A binder for this site on ClpS, the ATP-dependent Clp protease adapter protein from Hyella patelloides, has to satisfy two kinds of chemistry at once. The helical surface displays methionines, valines and a proline, which are nonpolar, among glutamates, asparagines, a glutamine and a histidine, which need water or a polar partner. We follow a 63-residue minibinder through a series of replacements, each step made on the best design so far and compared with it. Nothing here is measured: every structure and every effect is a computed prediction.

The target sequence is: MTLGTSIAKKSSTSTIRKPAPRYKVLLHNDDFNSMEYVVETLMKTVSGMTQPQAVNIMMETHNSGVGLVITCALEHAEFYCETLCNHGLTSTIEPDE

The starting binder is: SEEERRRNEEILEIMSRFAKILKNPEDVEEVLRILEKFYGGPVPPELVERFRREHREAQEAAQ

Co-folded model of the target and the binder:
């Protein structure tokens, strides 16, 4: 009956609580807005974003079709995405899991 | 290749546009590093100096 000691309940995946979900805010390439406008809008939208950081995101978006703006909690990600869209840019969010 | 040359030429145009609007000297060097990643190789020294000169001239004109 104790063969089942083999059924060692190995809780290797222990009970570490799942961290709060983080979300990627993505910017998608478009042919309508100038590169300067994209950089300016990113800096206005994301507090503390520097000009070089915004240039990097703009270049990534231009070169690859999509760029990562920031990874943050859902409420902030929704705010950033909505704000970018209200300024005429194309933005989406997706889970960072 | 021709596509690589077109991309590199576009990046050089972007460098010229942003050299004129950068506000902080430290940002100049950081933007150069960023644009180098997309250039497809080391940016020739004469173009780096052009970028720095254009930024300096734009700052002087803003006095």
């Amino acid at each position: 009956m104790t063969l089942g000691t083999s059924i060692a309940k190995k809780s290797s995946t222990s009970t570490i609580r799942k961290p709060a979900p983080r979300y990627k805010v993505l910017l998608h390439n478009d042919d309508f807005n100038s590169m300067e406008y994209v950089v300016e809008t990113l800096m206005k939208t994301v507090s503390g974003m520097t000009q070089p950081q915004a240039v990097n995101i703009m270049m990534e978006t231009h070169n690859s079709g999509v760029g990562l703006v920031i990874t943050c909690a859902l409420e902030h990600a929704e705010f950033y995405c909505e704000t970018l869209c209200n300024h005429g840019l194309t933005s989406t969010i997706e889970p960072d899991e | 290749s021709e596509e690589e040359r077109r991309r590199n030429e576009e990046i050089l145009e972007i460098m010229s546009r942003f050299a004129k609007i950068l506000k902080n000297p430290e940002d100049v060097e950081e933007v150069l590093r960023i644009l180098e990643k997309f250039y497809g190789g080391p940016v020739p020294p004469e173009l780096v100096e052009r970028f720095r000169r254009e930024h300096r001239e734009a700052q002087e004109a803003a006095q």

At the start, the binder's first helix sets Phe18 against target Met35, Glu36, Val39, Val55 and Met58. Nearby, binder Ile14 touches target Met35 and Met59, Arg17 forms a salt bridge with target Glu36, and Glu10 hydrogen-bonds to target His62. The second helix runs along target Pro52, Val55, Asn56, Met59, Glu60 and Asn63, and the loop between the helices reaches target Gln51.

We begin with Phe18Leu/Leu35Lys, which changes the ring lying among the target's methionines and valines, and a leucine resting on target Met59. The thing to know about this pair is that it is predicted to weaken the interaction greatly. The variant has no reliable placement on the target. Less nonpolar surface at 18 and a charge at 35 could each be responsible, and we cannot separate them.

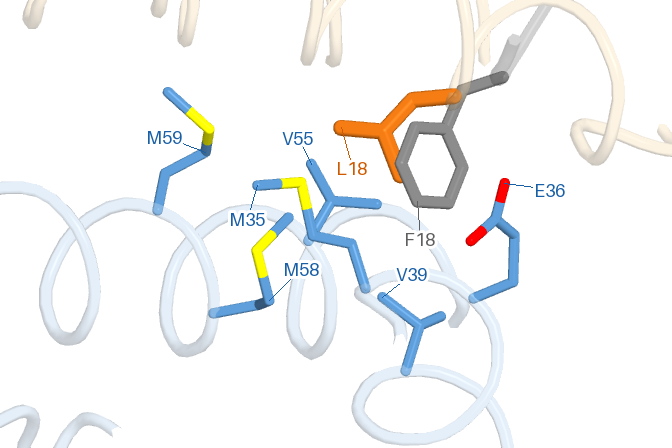
Phe18Leu beside target Met35, Glu36, Val39, Val55, Met58 and Met59; in all close-ups the old side chain is gray, the new one orange and target residues blue. These views use one predicted model apiece and draw its polar contacts as dashes; some don't hold up in repeat predictions, and the text doesn't count them.

Next comes Lys23Arg/Phe38Tyr. Lys23 only grazes target Gln51, while Phe38 lies against target Met59, Glu60 and Asn63. The predicted effect on binding is an improvement, and both replacements are carried forward. Tyr38 keeps the ring's contacts and adds a hydrogen bond to target Asn56, and the backbone of Arg23 bonds to Gln51. Binder Ile34 also gains target Val55 and Met59, and binder Tyr39 reaches Met59. A hydroxyl plausibly suits this partly polar patch, but neither replacement can claim the credit alone.

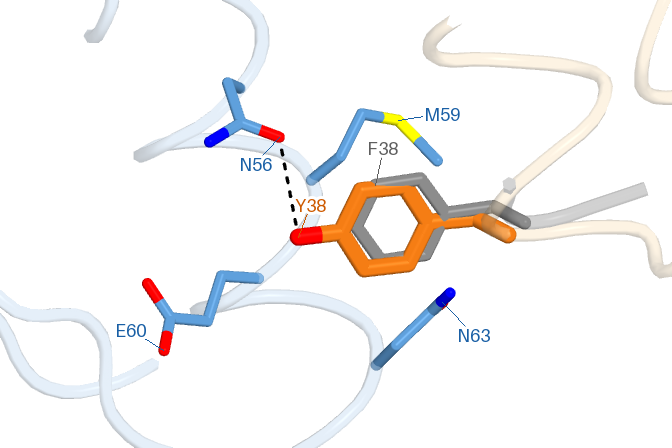
Phe38Tyr with target Asn56, Met59, Glu60 and Asn63.

Asp27Met/Tyr38Arg replaces an aspartate touching target Pro52, along with the new tyrosine. The predicted outcome is a large loss of affinity, and no dependable bound arrangement emerges. Arginine might in principle pair with target Glu60, but it probably covers Met59 less well than an aromatic ring. The change at 27 may contribute too.

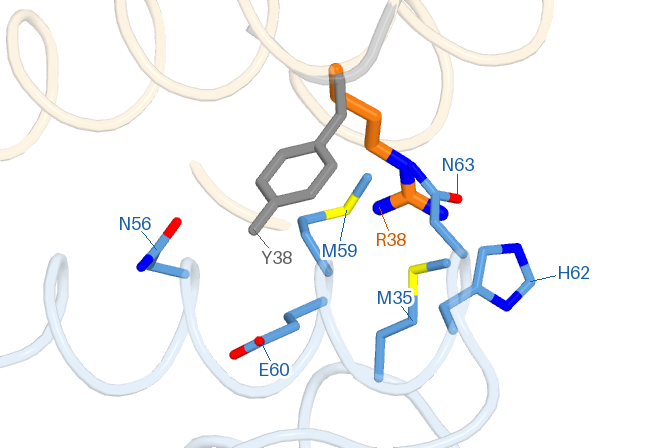
Tyr38Arg, laid onto the earlier design's pose, near target Asn56, Met59, Glu60 and Asn63.

Tyr39Gln changes a binder loop residue that leans on target Met59. This change is expected to decrease the binder's affinity sharply. Gln39 makes no lasting contact with the target, and Arg23 loses its backbone bond to Gln51, although Tyr38 gains one to the backbone of target Glu60. A smaller, polar amide is probably a poor substitute for a ring beside methionine.

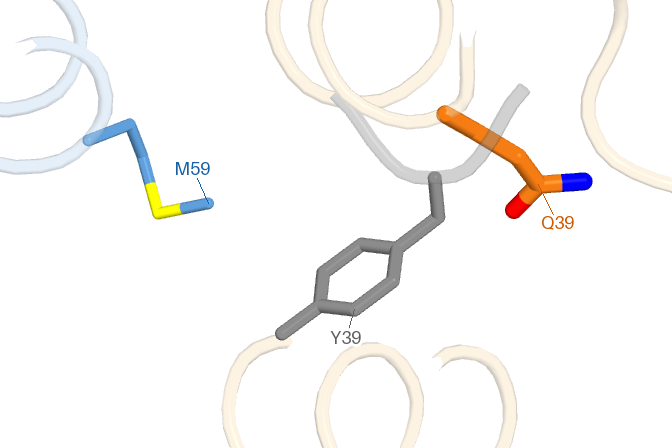
Tyr39Gln beside target Met59.

Leu22Tyr alters the loop leucine that sits against target Gln51. What happens to predicted binding is that it goes down. Tyr22 still touches Gln51, and binder Val31 picks up target Pro52, but the Arg23 backbone bond disappears and both Ile14 and Ile34 leave target Met59. The bulky ring may shift how the whole binder sits.

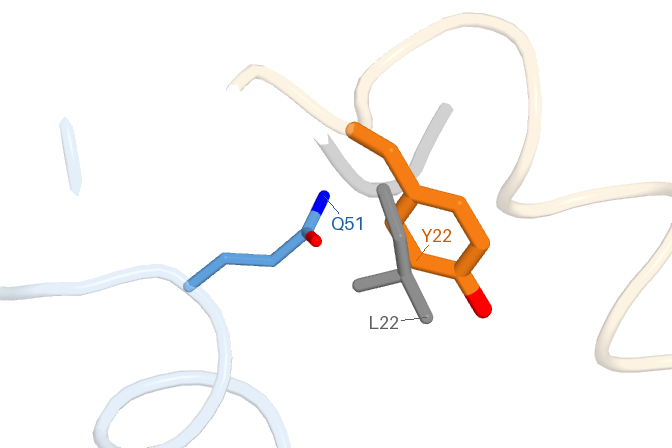
Leu22Tyr beside target Gln51.

Ile14Val/Arg17Asn shortens two side chains of the first helix, one touching target Met35 and Met59, the other paired with target Glu36. Once these are in the sequence, predicted affinity is much lower. Val14 keeps Met35 but no longer reaches Met59, and neutral Asn17 touches Glu36 without a salt bridge. Either loss could explain the result.

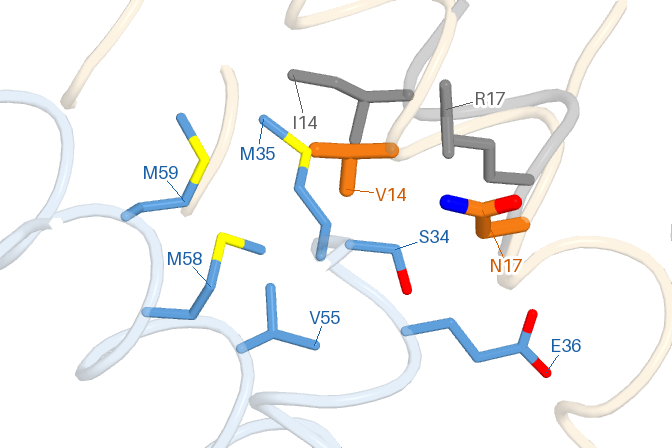
Ile14Val/Arg17Asn with target Met35, Glu36 and Met59.

Arg17Trp changes only the arginine that touches and pairs with target Glu36. In the prediction, it weakens the interaction severely. Trp17 spreads over target Met35, Glu36 and Val39, but the salt bridge is gone and binder Phe18 loses Met35. A wider footprint apparently does not pay for removing a carboxylate's partner and disturbing a neighbor.

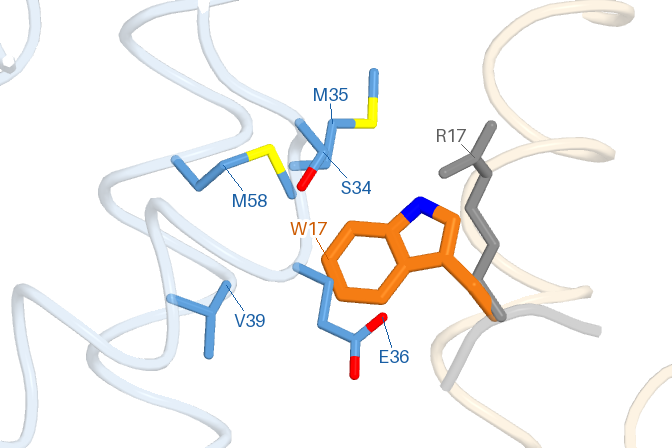
Arg17Trp with target Met35, Glu36 and Val39.

Arg17Gln/Ile21Met replaces the same arginine together with Ile21, whose side chain touches target Glu36 and whose backbone bonds to target Gln51. Judged against the best design so far, the computed effect is a steep reduction in binding. No trustworthy complex is obtained. Glutamine, like asparagine and tryptophan, lacks a positive charge for Glu36, though Met21 may share the blame.

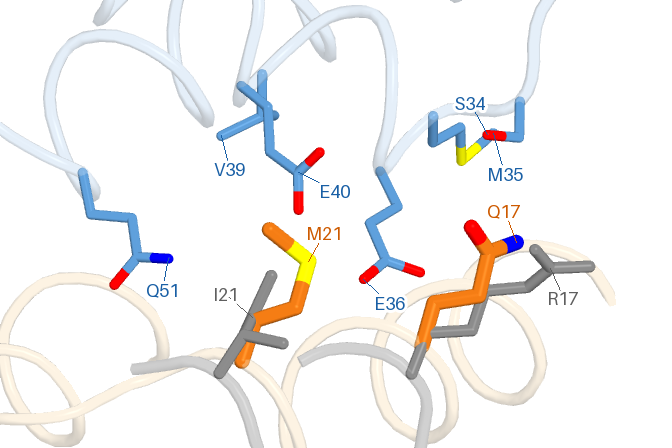
Arg17Gln/Ile21Met with target Glu36, Val39, Glu40 and Gln51.

Leu22Tyr/Tyr38Leu revisits the loop position by target Gln51 and replaces the ring that meets target Asn56, Met59, Glu60 and Asn63. The prediction is a major loss of affinity, with the binder's position left uncertain. Tyr22 alone costs less, which suggests that leucine at 38, with neither a flat face nor a hydroxyl, adds a penalty.

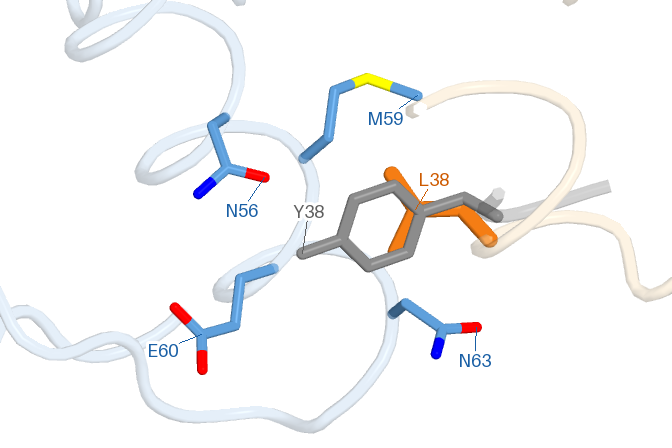
Tyr38Leu with target Asn56, Met59, Glu60 and Asn63.

Tyr38Ser exchanges that ring, which covers target Met59 and bonds to Asn56, for a small alcohol. The change greatly decreases the binder's modelled affinity. Ser38 hydrogen-bonds to target Asn63, and binder Glu10 regains its bond to His62, but the ring's packing is gone and Ile34 loses target Val55. We can infer that a hydroxyl alone is not enough here.

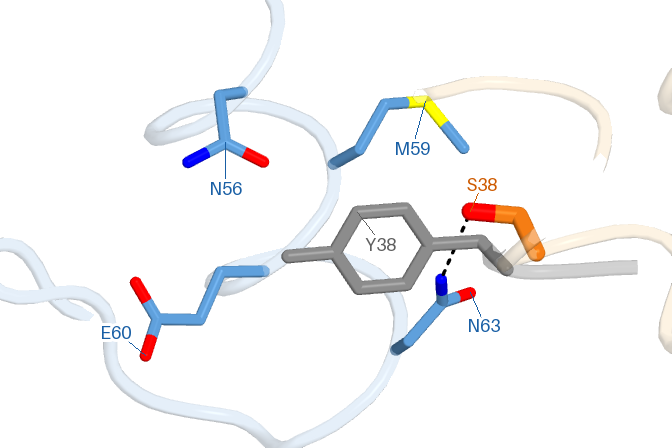
Tyr38Ser with target Asn56, Met59, Glu60 and Asn63.

Ile34Leu swaps one isomer for another where the second helix meets target Pro52, Val55, Asn56 and Met59. Binding is predicted to go down. Leu34 keeps all of these except Pro52, and binder Val31 loses Val55, despite added contacts from Glu10 to His62 and Tyr38 to Asn56. Isoleucine branches closer to the backbone, which may be what lets it fit against the proline.

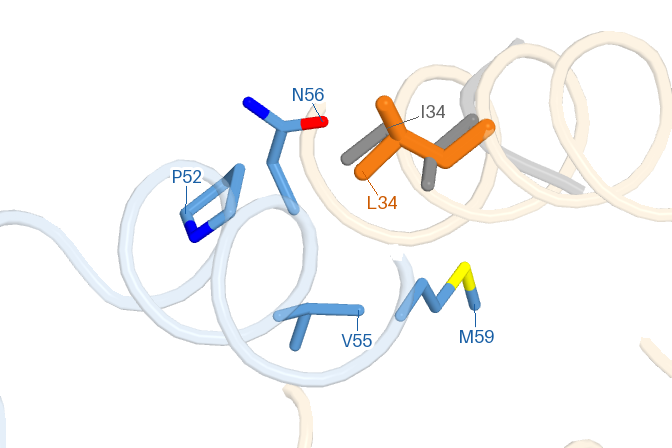
Ile34Leu with target Pro52, Val55, Asn56 and Met59.

Tyr38Lys puts a flexible, charged chain in place of the ring beside target Met59 and Glu60. With it in the sequence, affinity is expected to be far lower, and the model finds no convincing way to dock the binder. Any attraction to Glu60 seems unable to make up for the missing aromatic surface.

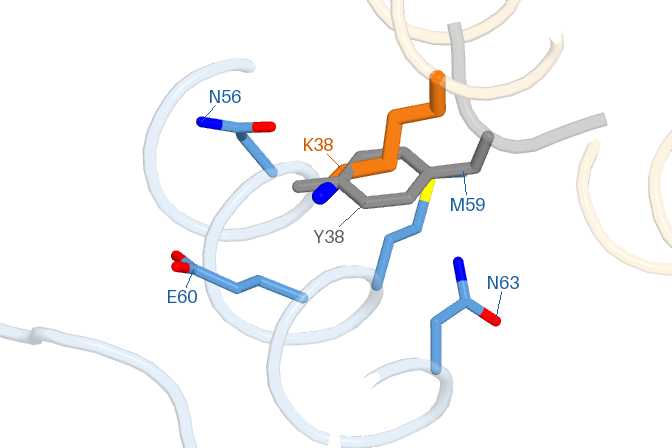
Tyr38Lys with target Asn56, Met59, Glu60 and Asn63.

Ile21Met/Ile34Leu changes the isoleucine by target Glu36 and Gln51 and the one spanning target Pro52, Val55, Asn56 and Met59. The thing to know is that the modelled interaction becomes much weaker. Met21 keeps its predecessor's contacts and extends to target Val39 and Glu40, while Leu34 again misses Pro52 and binder Tyr39 leaves Met59. Since Leu34 alone is less damaging, Met21 probably adds to the cost despite its longer reach.

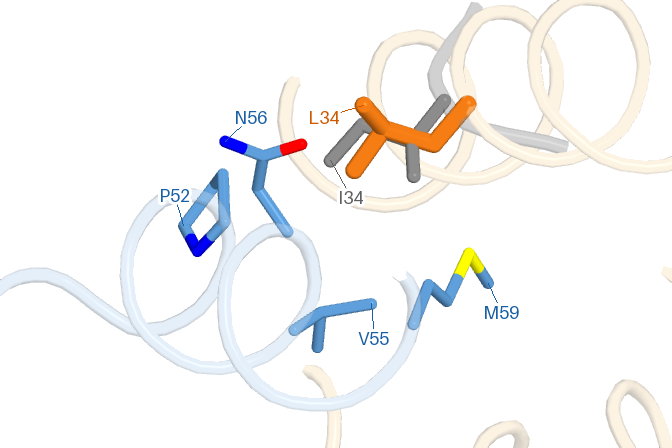
Ile34Leu with target Pro52, Val55, Asn56 and Met59.

Ile21Val/Leu22Ala trims adjacent binder residues, the first touching target Glu36 and both meeting target Gln51. The predicted effect on binding is a large reduction, and no bound position can be trusted. Losing nonpolar bulk where the helix turns into the loop may loosen this region, but the two contributions cannot be told apart.

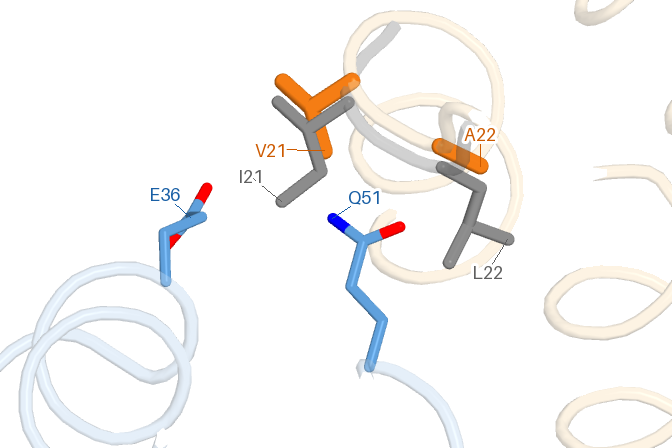
Ile21Val/Leu22Ala, laid onto the earlier design's pose, with target Glu36 and Gln51.

Leu22Ile moves a branch point in the side chain resting on target Gln51. The predicted outcome is a large gain of affinity, and this becomes the best design so far. Ile22 itself hardly meets Gln51. Elsewhere, binder Glu10 bonds to target His62, Val31 trades Val55 for Pro52, and Leu35 gains Val55, while Ile34 loses Met59 and Arg17 keeps its salt bridge but no longer packs against Glu36. These contacts do not explain the gain; perhaps isoleucine shapes the loop more favorably.

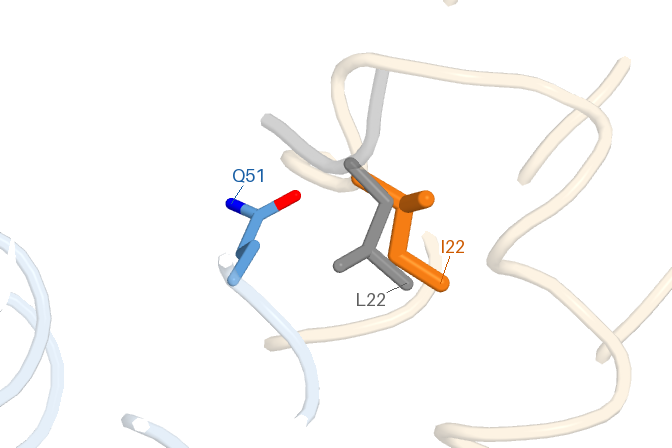
Leu22Ile beside target Gln51.

Tyr38Met replaces the ring, which in this design touches target Met59 and Asn63 without bonding to Asn56. The change is computed to decrease affinity greatly, leaving no credible model of the complex. Methionine is sizable and nonpolar, so the likely requirement is the rigid, flat shape that phenylalanine and tyrosine share.

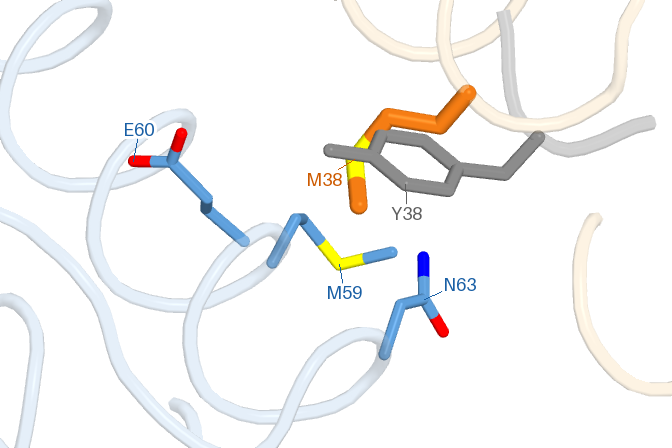
Tyr38Met with target Met59, Glu60 and Asn63.

Ile14Met lengthens the side chain lying against target Met35 and Met59. Predicted binding goes down steeply. Met14 keeps both methionines and reaches target His62, but binder Phe18 and Ile21 lose Glu36, and Leu35 loses Val55. Taken with the earlier valine, this suggests a close fit in which a shorter chain falls short and a longer one unsettles its neighbors.

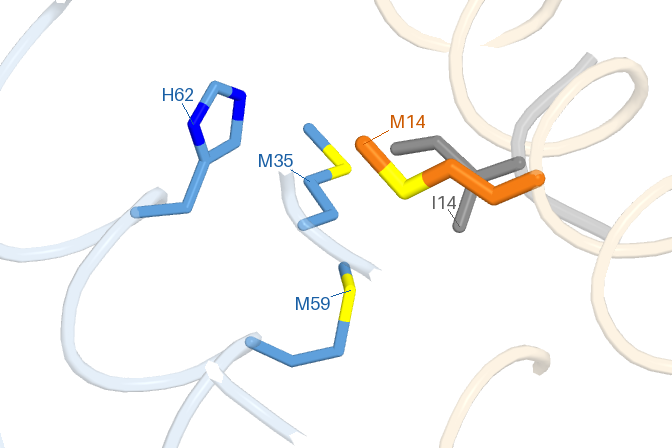
Ile14Met with target Met35, Met59 and His62.

Ile22Ala/Asp27Arg shrinks the loop residue that skims target Gln51 and reverses the charge of the one touching target Pro52. Once both are in place, predicted affinity is much lower, and the binder's placement is unresolved. Alanine may leave the loop poorly supported, or the second helix may miss a negative charge near its start; neither replacement is tested alone.

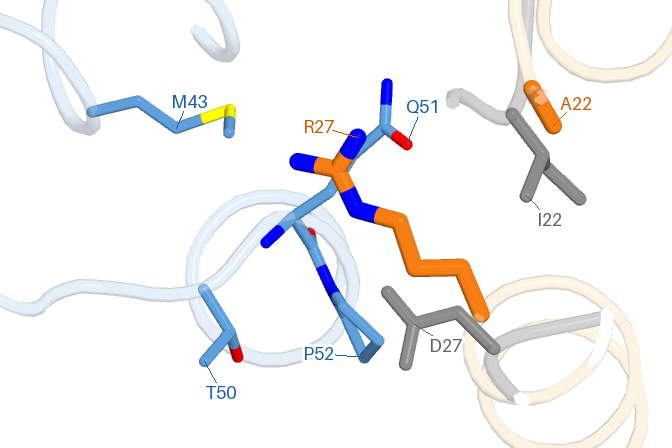
Ile22Ala/Asp27Arg, laid onto the earlier design's pose, with target Met43, Thr50, Gln51 and Pro52.

The best design overall carries Leu22Ile/Lys23Arg/Phe38Tyr. It is predicted to bind far better than the starting design, and its interface is modelled with confidence.

Its sequence is: SEEERRRNEEILEIMSRFAKIIRNPEDVEEVLRILEKYYGGPVPPELVERFRREHREAQEAAQ

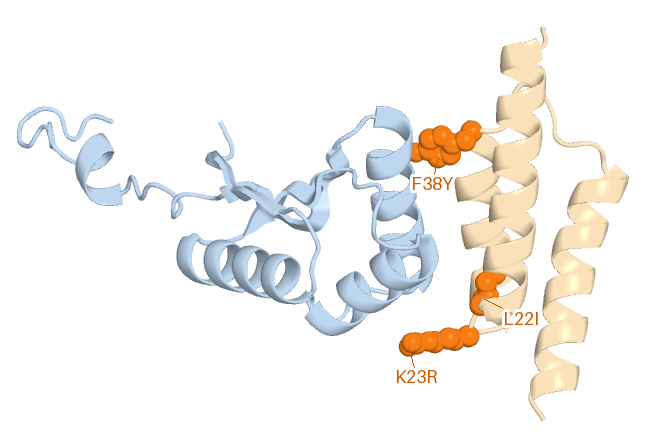
The whole final complex, with the target pale blue, the binder pale orange and the side chains that differ from the start as orange spheres.

What, then, does this target want? The predictions favor a closely fitted nonpolar center: binder Phe18 among target Met35, Val39, Val55 and Met58, Ile14 against Met35 and Met59, Ile34 against Pro52 and Asn56, and Leu35 against Val55 and Met59. Positions 18 and 35 are changed only together, so their separate needs remain uncertain. Binder position 38 calls for an aromatic ring over target Met59 and Asn63. Tyrosine is also preferred to glutamine at 39, although it is not among the final contacts.

Around this center, the predictions favor a positive charge at binder position 17 for target Glu36, and isoleucine at 21 and 22, where the backbones of residues 21 and 23 bond to target Gln51. Binder Asp27, Glu30 and Val31 surround target Pro52, while Glu10 and Lys37 bond to target His62 and Asn56, though none of these binder residues is tested alone.

The changes to avoid, on these predictions, are removing the ring at 38 or the charge at 17, putting a bulky ring at 22, and exchanging the isoleucines at 14 or 34 for methionine or leucine, respectively. Touching more of the target is no guarantee of tighter predicted binding; the shape of a side chain appears to matter more than its reach.